The target was a bacterial toxin of the HicA family, part of a type II toxin-antitoxin system. The starting antibody Fv met it where a loop and strand lie beside a helix, a surface mixing arginines with hydrophobic side chains.

Target: MTRKAKLYAKARVNPRGLRFAEFVALVKAFGFAFDHQTGSHRIHKHATIGRIVNVQPASDGKAKAVQVRAFLAIIERYGLSLEDEG

Starting Fv: VH: QVQLVQSGAEVKKPGSSVKVSCKASGGSFNTVASSWVRQAPGQGLEWMGWILHGSGKTNYAQKFQGRVIITADESSNTAYMELNSLKSEDTAVYYCAKEPQYLDPSDPDSQVPALIIWGQGTMVTVSS VL: DIVLTQTPLSLPVSLGDQASISCRSSQSLLAADGYNELHWYLQKPGQSPKLLIYKASNRYSGVPDRFSGSGSGTDFTLKISRVEAEDLGVYFCSQNLTSRSITFGAGTKLELK

Co-folded model of the target and the binder:
């Protein structure tokens, strides 16, 4: 299992356990790229479908679980996959 | 404001094919996905399939798999639905409908994951 | 495929009545983000469908606040607090939980008594 596939599995099992840097890496692995920042909101946009994911660090250096779950819902809704498989 | 304009009504014989067009006008073609939905006379809505515009990836309802081809032409802002091997039960109004991405990008919950822009519909009649 | 069952299929009302329409899903529509991928459309006679409610309870832009959606998992309700003439037509629930299948309920016709 690749590093990206391990991050994806981790996010699905325990979204609260994902570090901020791990969540950023995972979001990029599914084809999202940094678009802009407003305050602490780091908006990432999918290059081909145009949907966005907001990525913010929690106070403990982890990703916000609500944002990890929102990302996972987008992945399933649009049938997105890890880019290195395409 | 984006509007979807579909091609005109068609009368077809059983066994033939139809290709319905759906052109975006009045704004930029800035959408996530185009779906095709049909409605037989006096009946409900039936999803046929969709295309993700950026990737060209398609998914078809199982009922139409093998008979439907959905495509998009980026240069003309037009989506197409082709239905082959027509039968009388394919008589329906065919709609194109789209998920646009014009929501507040700072709030991920503002992205509406639903069909908000609908074409006017195209009546396809299949009779011998 | 996910089957959506709407009840009633016909709902006769007087103007000013409260109306309630049910949509039941054959499986949970709860997505990973904690929201339900259940949407409501109104189709007026001779018109294309229009979105009213998305993700079970969110009113789309321009939809009057007399419309409300509720429910979770498999059971969902659309309510109209005071029916107006412009609300008459056919209401459809729809689900798009995954990319593989989008389905609609059979519709509920809201009509005058």
């Amino acid at each position: 299992m690749t590093r990206k596939a391990k991050l994806y599995a981790k996010a699905r099992v325990n979204p609260r356990g994902l570090r901020f840097a791990e969540f950023v890496a995972l979001v990029k692995a599914f084809g999202f790229a940094f678009d802009h920042q407003t305050g602490s909101h780091r908006i990432h946009k999918h290059a081909t479908i145009g949907r966005i994911v907001n990525v913010q660090p929690a106070s403990d250096g982890k990703a916000k679980a609500v944002q990890v779950r929102a990302f996972l819902a987008i992945i399933e809704r649009y049938g997105l996959s890890l880019e290195d498989e395409g | 404001q984006v509007q979807l304009v579909q091609s005109g009504a068609e009368v077809k014989k059983p066994g033939s094919s139809v290709k319905v067009s759906c052109k975006a006008s009045g704004g930029s073609f800035n959408t996530v996905a185009s779906s095709w939905v049909r409605q037989a006379p006096g009946q409900g809505l039936e999803w046929m399939g969709w295309i993700l515009h950026g990737s060209g990836k398609t998914n078809y309802a199982q009922k139409f798999q093998g008979r439907v081809i959905i495509t998009a032409d980026e240069s003309s802002n037009t989506a197409y639905m082709e239905l082959n091997s027509l039968k009388s039960e394919d008589t329906a109004v065919y709609y194109c409908a789209k998920e646009p991405q014009y929501l507040d990008p700072s709030d991920p919950d503002s992205q509406v994951p639903a069909l908000i822009i609908w074409g006017q519909g195209t009546m396809v009649t299949v009779s011998s | 495929d996910i089957v959506l069952t709407q009840t009633p299929l016909s709902l006769p009302v007087s103007l000013g009545d409260q109306a309630s329409i049910s949509c039941r899903s054959s499986q949970s529509l709860l997505a990973a983000d904690g929201y339900n991928e259940l949407h409501w459309y109104l189709q007026k006679p001779g018109q294309s469908p229009k979105l009213l409610i998305y993700k079970a309870s969110n009113r789309y832009s321009g939809v009057p606040d007399r419309f409300s959606g509720s429910g979770s998992g498999t059971d969902f309700t659309l309510k109209i607090s005071r029916v107006e003439a412009e609300d008459l037509g056919v209401y459809f629930c729809s689900q798009n939980l995954t990319s593989r299948s989008i389905t609609f309920g059979a519709g509920t016709k809201l009509e005058l008594k």

All structures and binding effects here came from computation, not measurement. Numbering runs sequentially along each chain. Antibody residues are labelled heavy or light, and all others are the target's. Each design was compared with its parent, the best so far.

## Design 1

Four heavy residues changed: lysine 57 to serine, glutamine 101 to tyrosine, proline 108 to asparagine and glutamine 111 to glutamate. Heavy Lys57 had hydrogen-bonded to Gly79, heavy Gln101 touched Gly50, and heavy Gln111 held Arg51 and Ile52. Predicted binding was weaker, with no reliable pose to explain why.

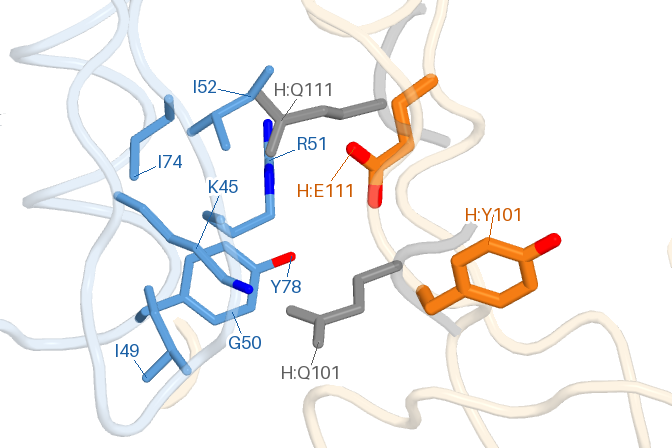
Heavy Gln101 to tyrosine and Gln111 to glutamate near Gly50, Arg51 and Ile52, with old side chains gray, new ones orange and target residues blue. Each close-up shows one of several predicted models, with close polar atoms joined by dashes; the text counts only contacts that most of the models share.

## Design 2

The swaps were heavy glutamate 99 to tyrosine, heavy glutamine 111 to tryptophan, light alanine 32 to tyrosine and light asparagine 96 to tyrosine. All four positions touched the target, with heavy Glu99 salt-bridging Arg51 and Arg77. Predicted binding was far weaker. The pose was uncertain, but lost charge pairing and added bulk were plausible causes.

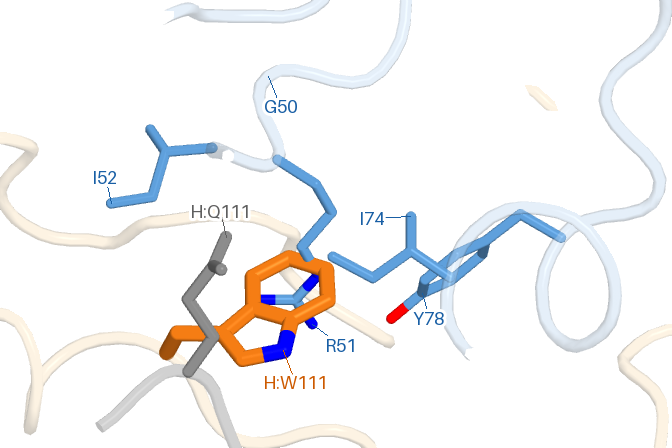
Heavy Gln111 to tryptophan, overlaid on the parent's pose near Arg51 and Ile52.

## Design 3

Heavy valine 112 to isoleucine came with light alanine 32 to serine. The valine had grazed Arg51, and the alanine rested on Leu72 and Ala73. Predicted binding strengthened, making this the parent. Light Ser32 kept that packing and hydrogen-bonded to Glu76, while heavy Gln101 gained a backbone bond to Arg51. Either bond may have helped.

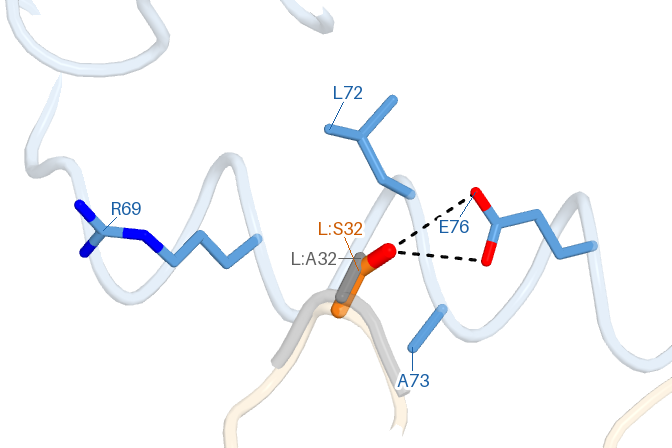
Light Ala32 to serine beside Leu72, Ala73 and Glu76.

## Design 4

Heavy tyrosine 102, which lay against Ile52, went to phenylalanine, and light serine 32, Glu76's partner, to aspartate. Predicted binding became much weaker. No dependable pose emerged, though an acid beside Glu76 could be repelled.

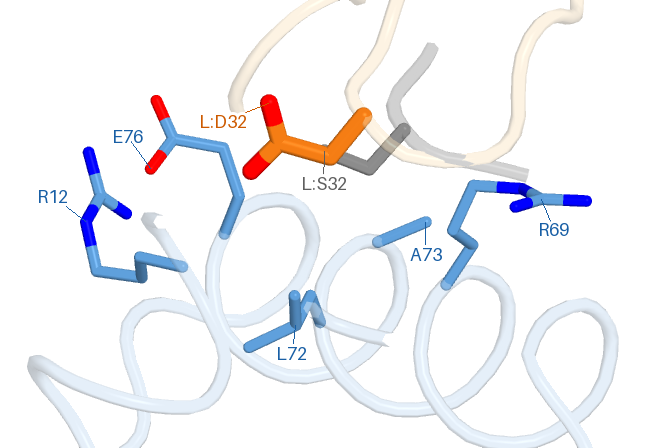
Light Ser32 to aspartate near Arg12 and Glu76.

## Design 5

Heavy glycine 54 to alanine was paired with light asparagine 96 to aspartate. The glycine had brushed Thr48, and the asparagine held Arg77 through packing and a backbone hydrogen bond. Predicted binding was far stronger, and both swaps carried forward. Light Asp96 added a salt bridge to Arg77, while heavy Ser55, beside the new alanine, engaged Thr48. Better charge pairing and a better-seated loop probably both counted.

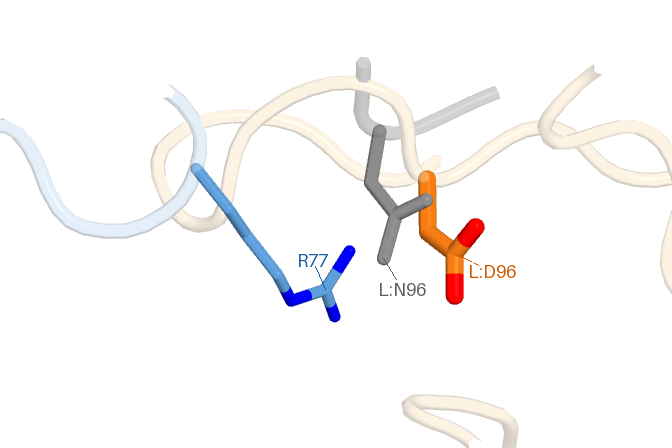
Light Asn96 to aspartate beside Arg77.

## Design 6

Heavy isoleucine 112, at the edge of Arg51, became leucine, and light serine 32, on Leu72 and Glu76, became threonine. These modest swaps left predicted binding far weaker. The threonine bonded to Glu76 but left Leu72, and heavy Gln101 lost its bond to Arg51, suggesting a shifted fit.

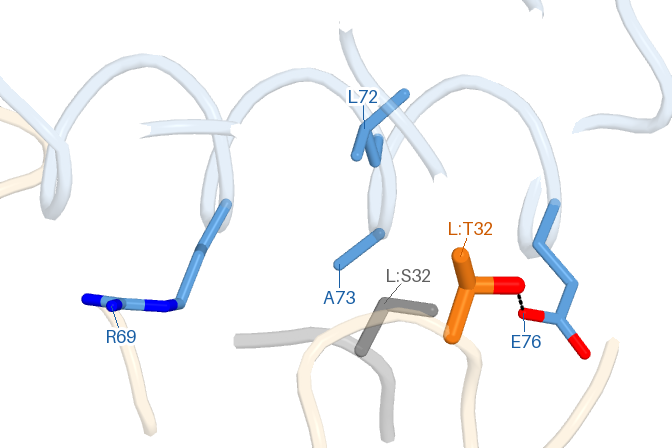
Light Ser32 to threonine near Leu72 and Glu76.

## Design 7

Heavy leucine 52 to arginine replaced a contact with Ile49, and light threonine 98 to valine altered a residue skimming Arg77. Predicted binding fell sharply. The pose was unresolved, but a positive charge would likely suit hydrophobic Ile49 poorly.

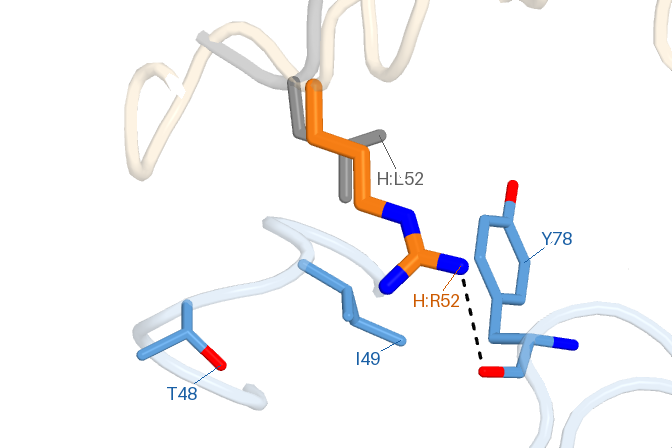
Heavy Leu52 to arginine near Thr48, Ile49 and Tyr78.

## Design 8

Heavy proline 113, resting on Arg77, changed to aspartate, and light serine 32, on Leu72 and Glu76, to phenylalanine. The pair gave much weaker predicted binding. The aspartate salt-bridged Arg77, but the ring made no hydrogen bond to Glu76, and heavy Pro100 and Gln101 lost their backbone bonds to Arg51. Those losses may have outweighed the bridge.

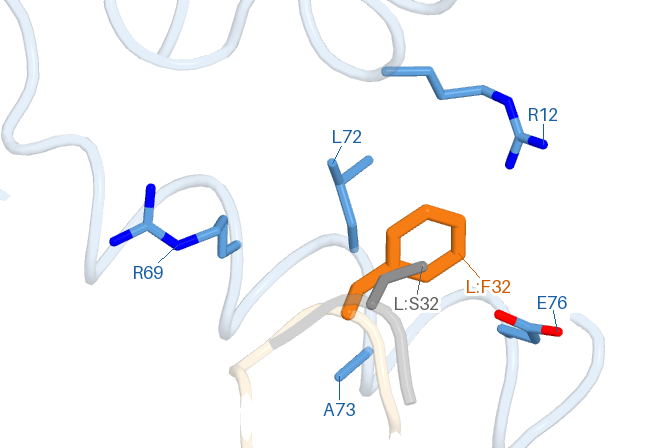
Light Ser32 to phenylalanine near Leu72, Ala73 and Glu76.

## Design 9

The swaps were heavy serine 55 to asparagine, opposite Thr48, and light serine 32 to asparagine, opposite Leu72 and Glu76. Binding was predicted to be far weaker. The Thr48 contacts survived, but light Asn32 held only Glu76, through a backbone bond, and heavy Gln101 left Ile52. Looser packing perhaps contributed.

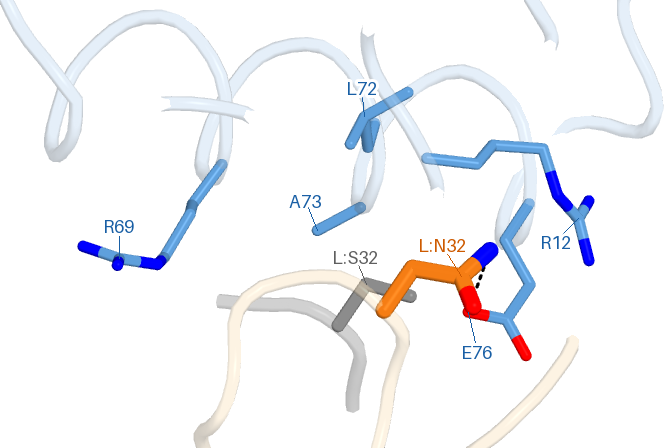
Light Ser32 to asparagine near Leu72 and Glu76.

## Design 10

Heavy serine 55 to glutamine, tyrosine 102 to phenylalanine and proline 108 to threonine joined light threonine 98 to glutamine. The heavy residues had touched Thr48, Ile52 and the His41, Ile43 and Asn54 patch, respectively. Predicted binding weakened greatly. Without a trustworthy pose, the cause stayed unclear.

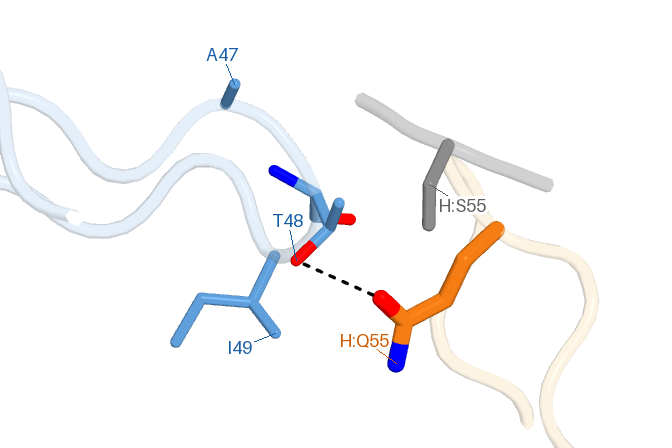
Heavy Ser55 to glutamine near Ala47, Thr48 and Ile49.

## Design 11

Heavy isoleucine 112, grazing Arg51, went to threonine, and light serine 32, bonded to Glu76, to aspartate. Weaker predicted binding followed. The aspartate salt-bridged Arg12 but sat close to Glu76's like charge, and light Asp96 lost packing and a backbone bond with Arg77. These costs apparently exceeded the gains.

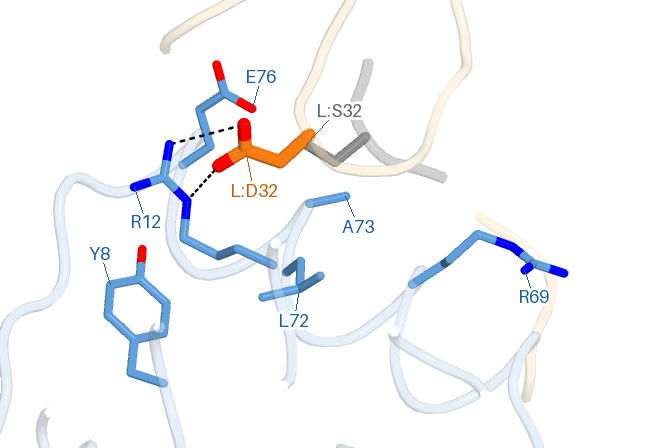
Light Ser32 to aspartate near Arg12 and Glu76.

## Design 12

Heavy aspartate 107 to asparagine, isoleucine 112 to phenylalanine and proline 113 to aspartate came with light asparagine 36 to serine. The isoleucine had brushed Arg51 and the proline lay on Arg77, while the other two lacked steady contacts. Predicted binding was stronger, and this became the parent.

Heavy Phe112 made a backbone bond to Arg51, and heavy Asp113 salt-bridged Arg77. Unlike in design 8, that bridge came without the loss of other contacts, which probably helped, though no swap was tested alone.

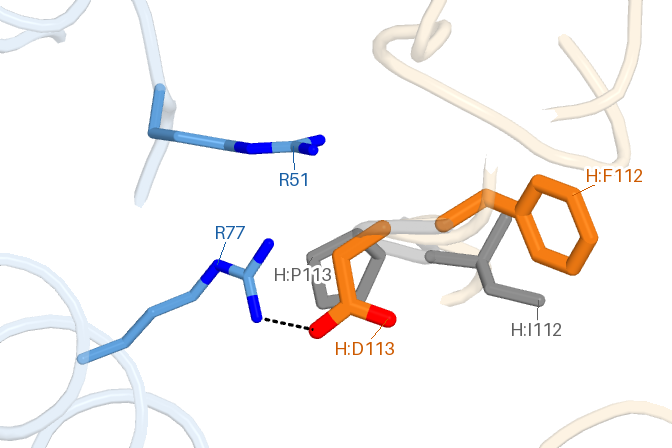
Heavy Pro113 to aspartate and Ile112 to phenylalanine near Arg51 and Arg77.

## Design 13

Heavy alanine 54 to leucine accompanied light serine 32 to glycine, aspartate 96 to serine and serine 99 to tyrosine. The alanine had skimmed the Thr48 loop, light Ser32 held Leu72 and Glu76, and the last two gripped Arg77. Predicted binding came out weaker. Arg77 lost a salt bridge and a hydrogen bond, a likely cost that the leucine's packing on Ala47 and Gly50 did not repay.

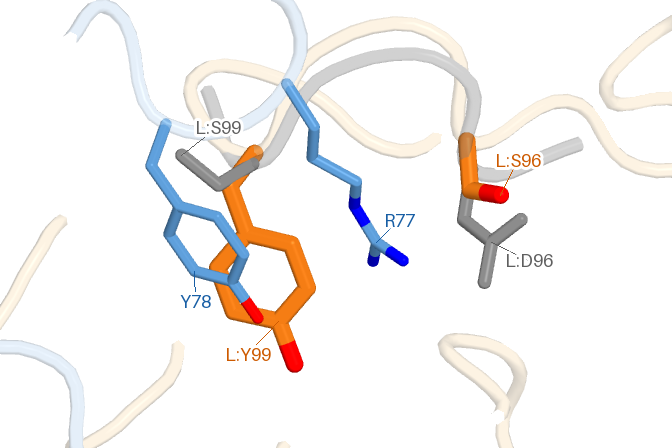
Light Ser99 to tyrosine and Asp96 to serine near Arg77 and Tyr78.

## Design 14

Heavy proline 108, on His41, Ile43 and Asn54, became methionine, and light aspartate 33, on Ala73, became glutamine. This weakened predicted binding. The methionine traded Ile43 for Thr38, and the glutamine took over Leu72 from light Ser32. The longer, more flexible side chains may have fitted less snugly.

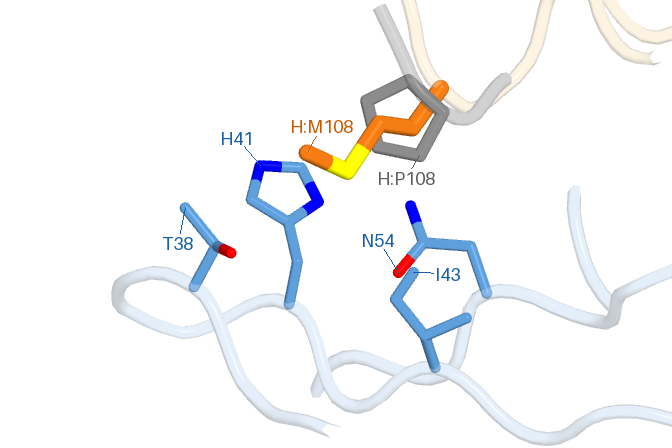
Heavy Pro108 to methionine near Thr38, His41, Ile43 and Asn54.

## Design 15

Heavy aspartate 109 to leucine changed a hydrogen-bond partner of Asn54 and Gln67, and light serine 32 to glycine one of Glu76. Predicted binding was much weaker. Leucine, unable to make those side-chain bonds, found no steady contact, and neighboring heavy Pro108 lost its packing. The aspartate had probably anchored this stretch of loop.

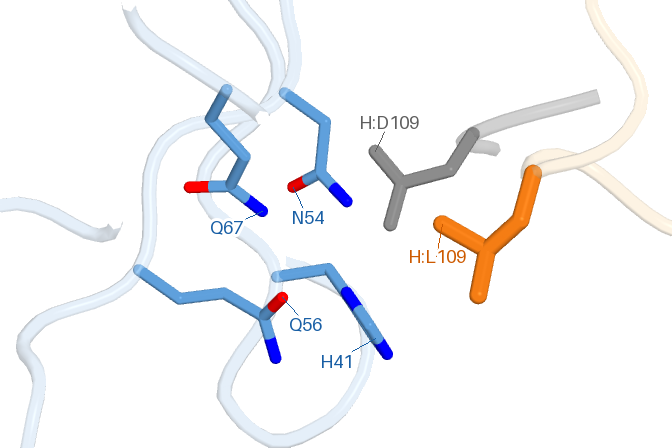
Heavy Asp109 to leucine near Asn54 and Gln67.

## Design 16

Heavy leucine 52, against Ile49, went to isoleucine, and light serine 32, on Leu72 and Glu76, to phenylalanine. The result was weaker predicted binding. The Ile49 contact remained, and the ring covered Arg12, Leu72 and Ala73, so the missing Glu76 bond was a plausible cause.

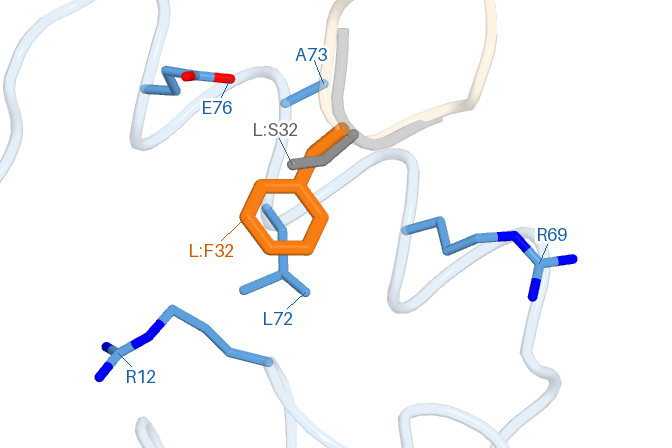
Light Ser32 to phenylalanine near Arg12, Leu72, Ala73 and Glu76.

## Design 17

Heavy proline 100 to glutamate joined light serine 32 to methionine, threonine 98 to glutamate and serine 99 to glutamate. The old residues had contacted Arg51, Glu76, Arg77 (faintly) and Arg77 with Tyr78, respectively. Predicted binding was far weaker. No credible pose showed why, but adding acids near arginines was evidently not enough.

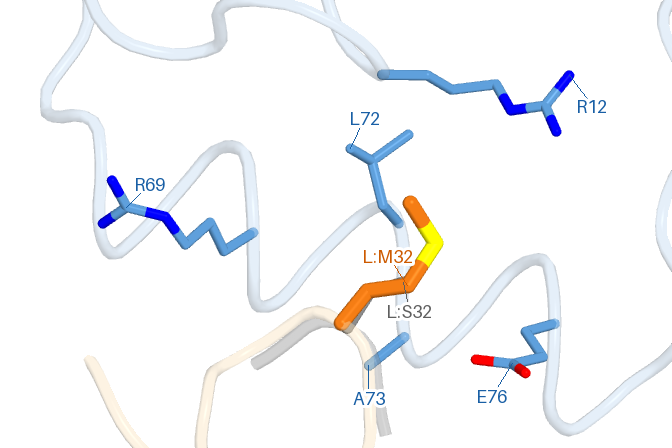
Light Ser32 to methionine near Leu72, Ala73 and Glu76.

## What the predictions favored

The best was design 12, which accumulated the swaps of designs 3, 5 and 12, with heavy Phe112 replacing the earlier isoleucine. Its interface was confidently modelled, and its predicted binding was far stronger than the start's.

Final Fv: VH: QVQLVQSGAEVKKPGSSVKVSCKASGGSFNTVASSWVRQAPGQGLEWMGWILHASGKTNYAQKFQGRVIITADESSNTAYMELNSLKSEDTAVYYCAKEPQYLDPSNPDSQFDALIIWGQGTMVTVSS VL: DIVLTQTPLSLPVSLGDQASISCRSSQSLLASDGYSELHWYLQKPGQSPKLLIYKASNRYSGVPDRFSGSGSGTDFTLKISRVEAEDLGVYFCSQDLTSRSITFGAGTKLELK

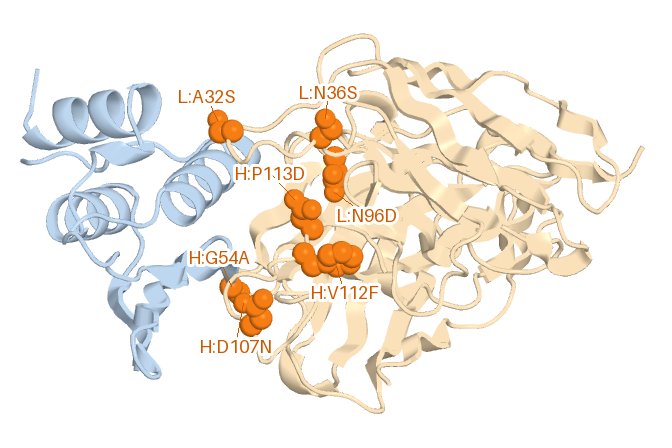
The final complex, with the target pale blue, the antibody pale orange and side chains that differ from the start as orange spheres.

The predictions favored well-placed acids around the arginines: heavy Glu99 bridging Arg51 and Arg77, with heavy Asp113 and light Asp96 also on Arg77. Backbone hydrogen bonds tied heavy residues 100, 101, 111 and 112 to the Gly50 to Ile52 strand. Hydrophobic packing came from heavy Leu52 on Ile49, heavy Tyr102 on Ile52 and heavy Pro108 on His41 and Ile43, with polar heavy Asp109 holding Asn54 and Gln67.

Small hydroxyl side chains suited heavy 55 at Thr48, light 99 at Arg77, and light 32, where serine both touched Leu72 and bonded to Glu76. Every design replacing that serine fared worse, though always alongside other swaps. The predictions argued against bulk or negative charge beside Glu76, removing the acids that held the target, and new contacts that cost existing bonds to Arg51.